Mutating a nanobody against a Rathayibacter ArsR family transcriptional regulator

Target, possibly one domain of the regulator: MSEYVRPANLTEALDRAIDVLGNRVKVAALLALQEGGATGTELAARLGVSQVLVRYHLVALERLGILTVEPPRSEVDVRRRYFHVDRSALACLVDALNVVLSNTSTEMLPIGGASRTSGLGRADRPAR

Starting nanobody, numbered sequentially along its chain: QVQLQESGGGLVQPGGSLRLSCAASGDTSNVFSVGWYRQAPGHQRELVAVKIVGSSPRYTESVKGRFTISRDNARKMVYLQMNSLKPEDTAVYYCNAEGFSDDDDNFEAYSYWGQGTQVTVSS

A model of the two together, with the target as the first chain:
């Protein structure tokens, strides 16, 4: 039985965005981390999910570059690490979904160009 | 630390069935992934089935619809039910688990392997 099918028209960036933003635990963790860094134990308690489940998703997000850890993994003899959102990486992930909004082949005006014209209030919004 | 021991391999006719078992010992509370791999003579070890916590099982294309991975946490067992066996399924089958280190919030992932069990499909 096939549980996972990757349609041929998905880019790696789009597939990654679906993996992250289509998963309830990953999204809930990202929302909780908007207020500041947290340990896996703190997030498990806040989200009401098991520690092993939250740990798996935190490491998955870290491996994708969406989260960073403090102290960094290069530091040894660490008892506990706090996870933080890399806002730039998360914004790129969200921007990958913008191809779903486009129904034209407008190759002359990339989405990124619109973001450089916005002020502070639209810095993380996708261009239309 | 997790130790894995496979059993249930053997010789079976084409079209037959086998159930492989993998007994886990040690601290399995932080195991987030269990799976089965196989290695046929002259080939690299390949994924057969994997079950990650919170997700549906995944299978390599050649075994979809014929093999089913399952896990019994109470008995610390992982199973691979193999139906409609074919000669190309002949291989050594390895149990695999991935788990996190201790729960002091410096969790790192580790991989554990069994010794393998031979499955031979031949008329």

All structures and changes in binding described here are computed predictions, and none has been checked by experiment.

1. Binder I52, in CDR2, rests against target helix residue Y56. What does I52→N do to predicted affinity?

Result: It is essentially unchanged, and the starting design remains the reference. Asparagine keeps the contact with target Y56 and adds a hydrogen bond, which may only repay the loss of nonpolar surface.

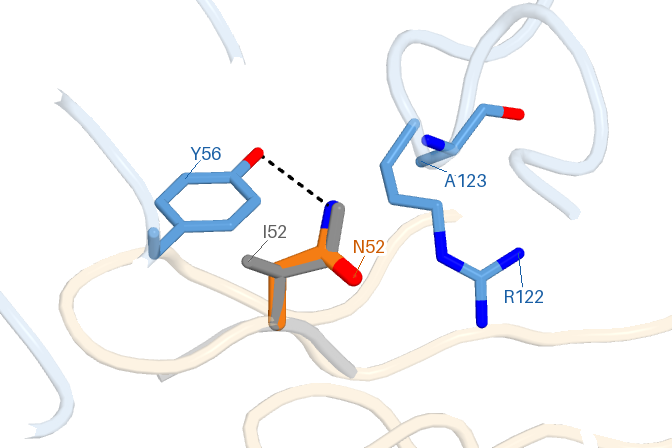
I52→N near target Y56, R122 and A123, with the old binder overlaid on the new pose (old side chain gray, new orange, target blue). Dashes in these pictures mark polar contacts in a single prediction; the description keeps to bonds found in a majority of the models.

2. How does the bulkier I52→W fare at the same contact with target Y56?

Result: It ranks level with the reference and is not kept. Tryptophan still meets target Y56, but the pose shifts and binder V53 leaves target L53. Position 52 seems tolerant of quite different side chains.

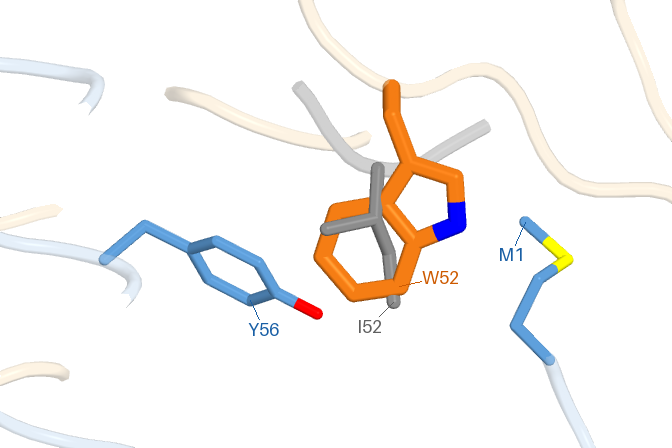
I52→W with target M1 and Y56.

3. Binder N106, in CDR3, lies against target loop residues V78 and R79, hydrogen-bonding to their backbones and to target R81. What follows from N106→I?

Result: Predicted affinity is lower. No reliable pose emerges, but a branched hydrocarbon cannot supply the amide's hydrogen bonds, which may explain the loss.

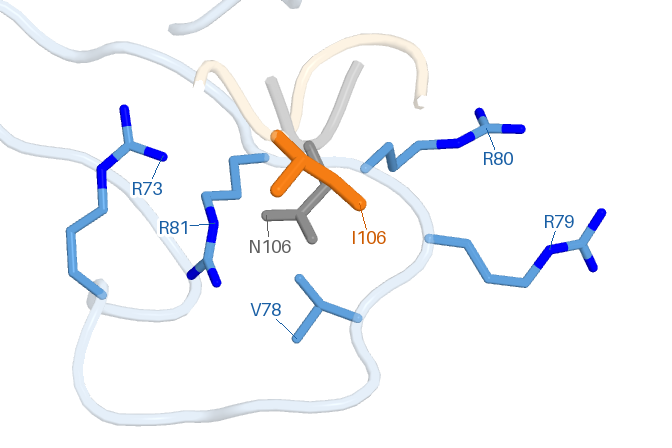
N106→I with target R73 and V78 through R81.

4. Binder F32, in CDR1, leans on target Y56. Does adding a hydroxyl through F32→Y matter?

Result: The variant comes out ahead in the prediction and becomes the reference. Tyrosine still touches target Y56, while binder V53 loses its contact there. No new hydrogen bond appears, so the contacts leave the gain unexplained.

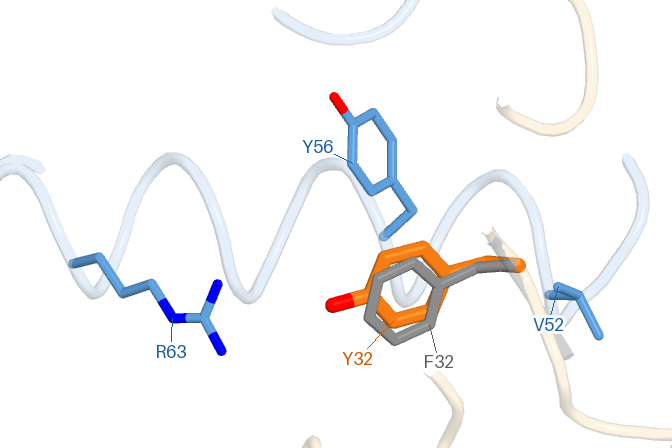
F32→Y with target V52, Y56 and R63.

5. Binder D105, in CDR3, hydrogen-bonds to target T39 and T41, including the T41 backbone. It also touches target R80 and pairs backbones with R81. What is expected of D105→L?

Result: Predicted affinity is far lower, and the pose is uncertain. Leucine resembles aspartate in shape but cannot accept side-chain hydrogen bonds, probably leaving the threonines without a partner.

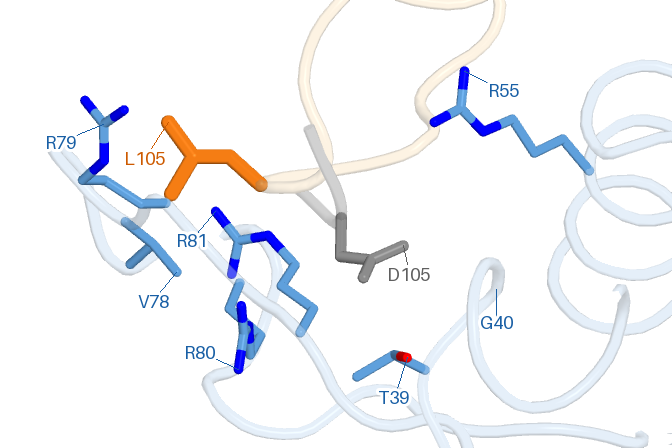
D105→L overlaid on the earlier pose, near target T39, G40, R55 and V78 through R81.

6. Binder F100, in CDR3, sits against target helix residues R55, Y56 and V59. How does F100→I compare?

Result: It ranks worse, with no dependable pose. Isoleucine is also hydrophobic, so the ring's reach and flat face are probably what suit this patch.

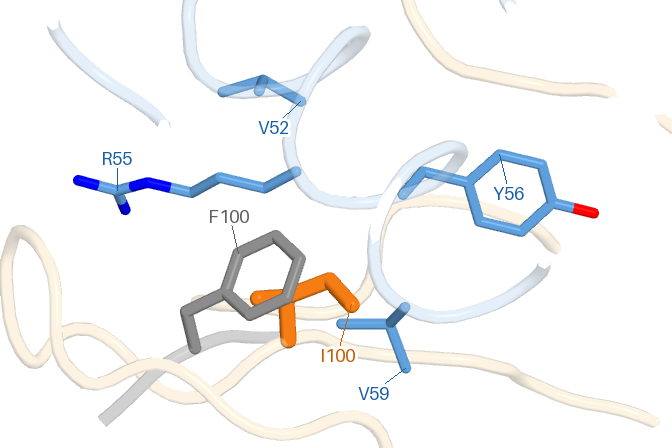
F100→I with target V52, R55, Y56 and V59.

7. What happens when D105→W puts a large ring where aspartate bonds to target T39 and T41?

Result: The mutation is expected to reduce affinity sharply. The binder cannot be placed with confidence; tryptophan likely crowds the site as well as removing the carboxylate.

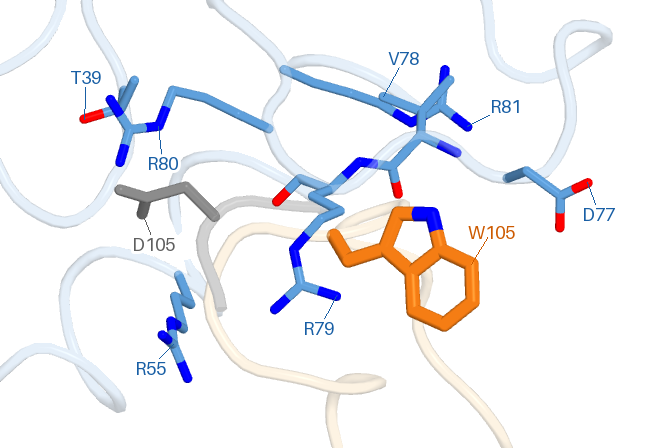
D105→W overlaid on the earlier pose, near target T39, R55 and D77 through R81.

8. In the reference, binder N106 bonds to target V78, R79 and R81, and through its backbone to R73. Where does N106→V rank?

Result: It ranks far worse and yields no trustworthy pose. Like isoleucine, valine is nonpolar and branches close to the backbone, either of which could disturb the pairing of the loops.

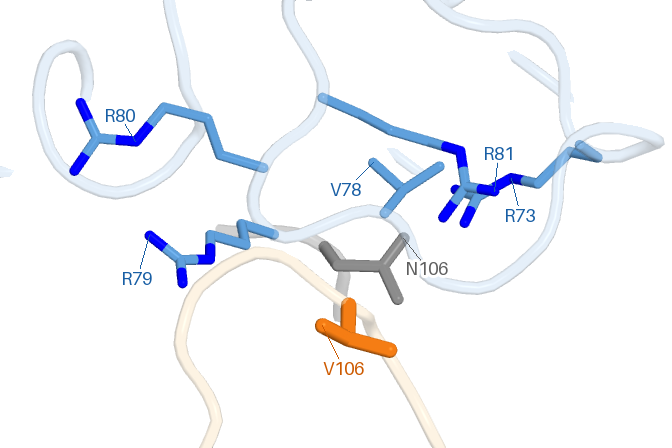
N106→V with target R73 and V78 through R81.

9. D105→N keeps the size of the residue bonded to target T39 and T41 but removes its charge. What is the effect?

Result: The variant comes out behind in the prediction. The asparagine moves to target V78 and R79, while binder D104 takes over the threonines. This exchange suggests that the site prefers a carboxylate.

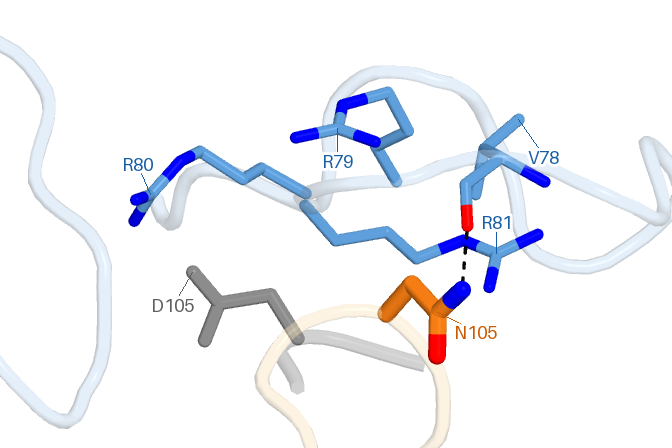
D105→N near target V78 through R81, with the old binder overlaid on the new pose.

10. Binder F107, in CDR3, contacts target G40, R55, V59 and F83, and its backbone bonds to target R73. What does removing the ring with F107→A do?

Result: Predicted affinity holds about steady, and the reference stays. Alanine retains target R73 and F83. Binder D105 gains a salt bridge to target R55, which loses its bonds to the backbone of binder D102 through D104. The gains and losses may cancel.

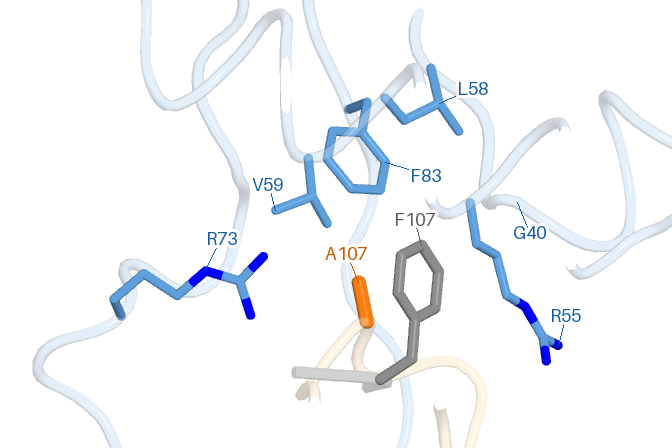
F107→A with target G40, R55, L58, V59, R73 and F83.

11. What if F107→T instead puts a small polar side chain where the ring meets target G40, R55, V59 and F83?

Result: Predicted affinity is higher, and T107 joins Y32 in the reference. Threonine touches target R55 and F83 and keeps the backbone bond to R73. Target R55 switches partners as with alanine, but now binder E108 also forms a salt bridge with target R73, and the binder's D103 backbone bonds to target R79. Threonine may allow the rearrangement while preserving more packing than alanine.

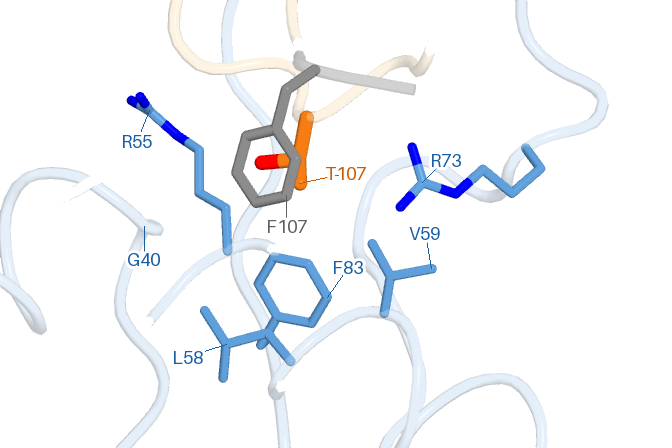
F107→T with target G40, R55, L58, V59, R73 and F83.

12. Binder D105 now has a salt bridge to target R55 alongside its bonds to T39 and T41. How does D105→T fare?

Result: It falls far behind in the prediction. The pose shifts, leaving the new residue by target R79 and R81, and binder D104 again moves to the target's threonines. A hydroxyl appears to be a poor substitute for the carboxylate.

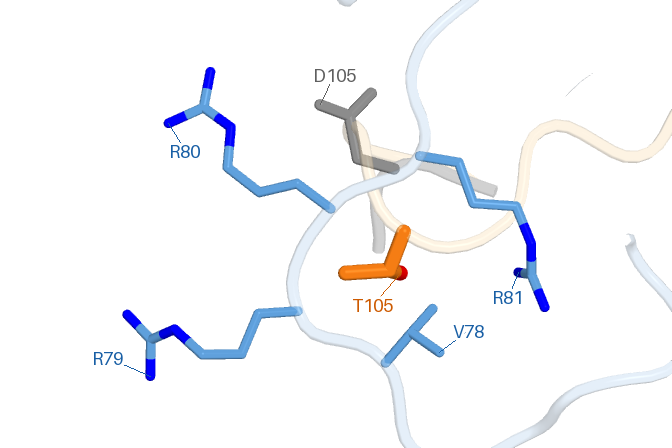
D105→T near target V78 through R81, with the old binder overlaid on the new pose.

13. Binder S29, in CDR1, only grazes target V52. What comes of lengthening it with S29→M?

Result: Predicted affinity is much lower. In a shifted pose, the methionine backbone bonds to target Y56, while binder I52 and V53 lose target Y56 and L53, respectively. The longer side chain may not fit the original arrangement, and new contacts elsewhere apparently do not compensate.

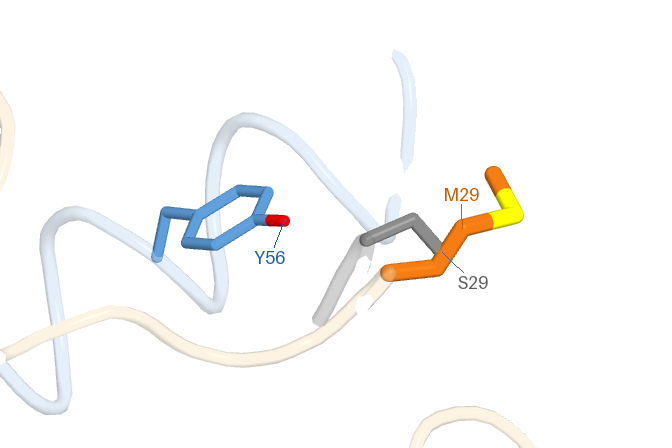
S29→M near target Y56, with the old binder overlaid on the new pose.

14. Binder N106 still lies along target V78 and R79, bonding to both backbones. What does the aromatic mutation N106→F bring?

Result: The variant ranks far worse. The pose changes, with the ring settling on target R55, V59 and F83, where binder F107 once sat. Binder D105 loses its bond to target T39, suggesting that the loop is pulled out of register.

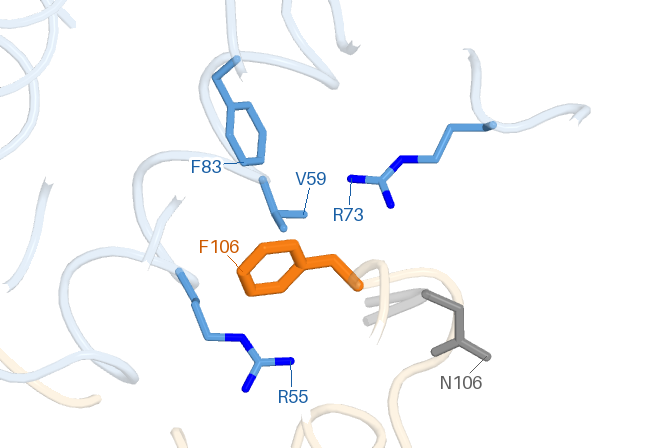
N106→F near target R55, V59, R73 and F83, with the old binder overlaid on the new pose.

15. How does F100→A, which trims the ring lying on target R55, Y56 and V59 to a methyl group, affect the prediction?

Result: It is expected to reduce affinity greatly. No pose is reliable, but a steeper loss than with isoleucine fits a need for broad coverage of this helix.

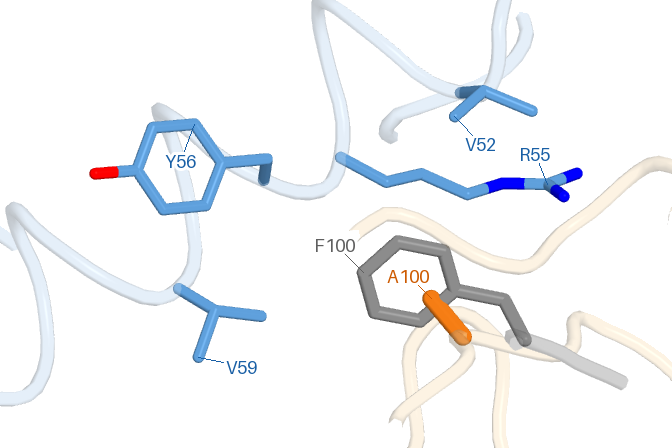
F100→A with target V52, R55, Y56 and V59.

16. N106→D puts a negative charge on the residue beside target V78 and R79. Which way does predicted affinity move?

Result: It is far lower. Aspartate leaves the loop and merely brushes target R55, and binder D105 loses packing against target T41. Despite the nearby arginines, a carboxylate may sit badly beside backbone carbonyls, to which it cannot donate hydrogen bonds.

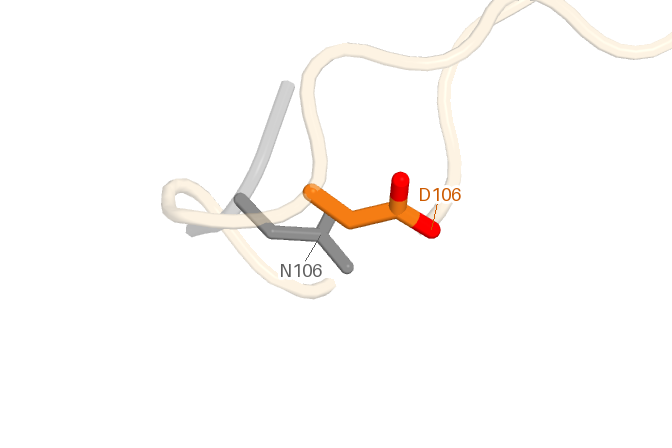
N106→D, with the old binder overlaid on the new pose and no target residue close enough to draw.

17. What does N106→S, shorter and uncharged, do at that contact with target V78 and R79?

Result: It is expected to enhance affinity and joins Y32 and T107 in the reference. Serine gives up target V78 but stays against R79, and its backbone bonds to target R73, R79 and R81. Binder T107 gains a hydrogen bond to target R73. A small neutral side chain may let the backbones pair more comfortably.

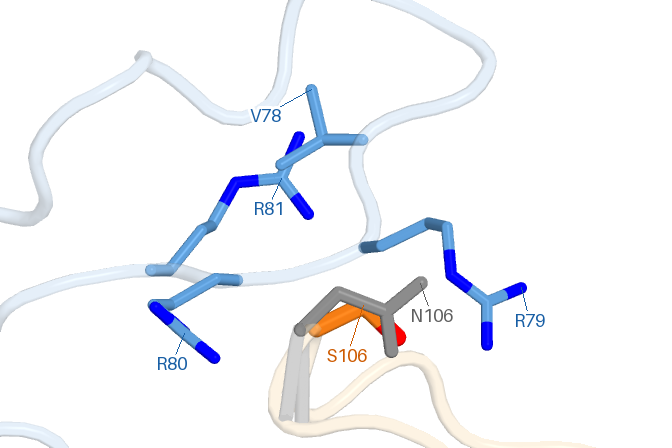
N106→S with target V78 through R81.

18. Binder S106 rests on target R79, amid several arginines. How does S106→E compare?

Result: It comes out far behind in the prediction. The backbone bonds survive, but the pose shifts and packing on target R79 disappears. As with aspartate, negative charge seems unwelcome, though the contacts hardly explain so large a drop.

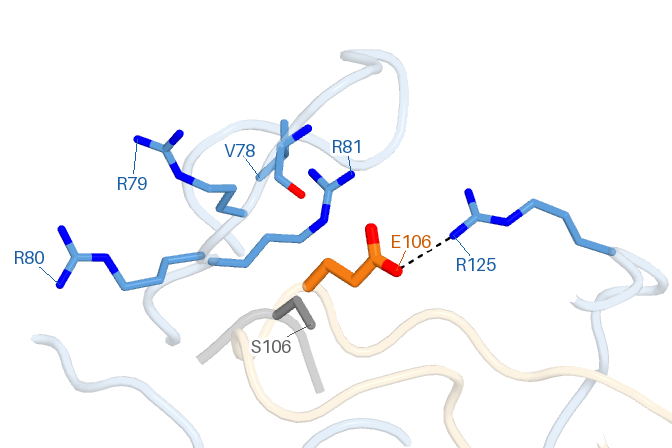
S106→E with target V78 through R81 and R125.

The best design carries F32→Y, N106→S and F107→T, and its predicted affinity is far higher than that of the start: QVQLQESGGGLVQPGGSLRLSCAASGDTSNVYSVGWYRQAPGHQRELVAVKIVGSSPRYTESVKGRFTISRDNARKMVYLQMNSLKPEDTAVYYCNAEGFSDDDDSTEAYSYWGQGTQVTVSS

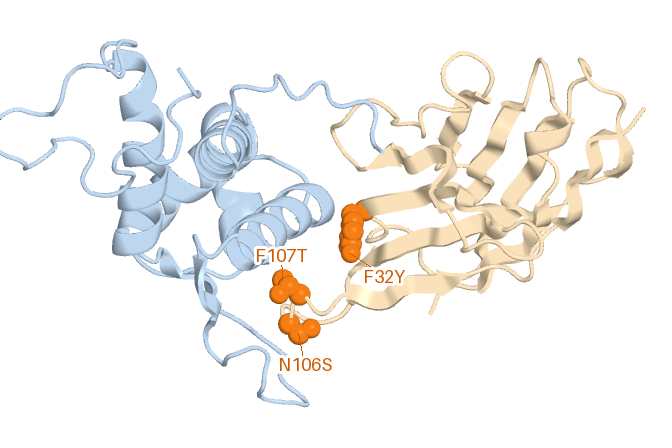
The final complex, with the target pale blue, the binder pale orange and the mutated side chains as orange spheres.

The predictions favor a binder whose CDR3 grips both the target's helical patch and its arginine-rich loop, as in the confidently modelled final interface. Binder position 105 calls for aspartate, facing target T39, T41 and R55, and position 100 for a broad ring against target R55, Y56 and V59. Small, neutral polar residues do best at binder 106 and 107: serine pairs backbones with target R79, and threonine meets target R55, R73 and F83. Beside target Y56, tyrosine is preferred to phenylalanine at binder 32, while 52 is permissive.

On the binder, the predictions argue against replacing D105, shrinking F100, putting hydrophobic or acidic side chains at 106, or introducing methionine at 29.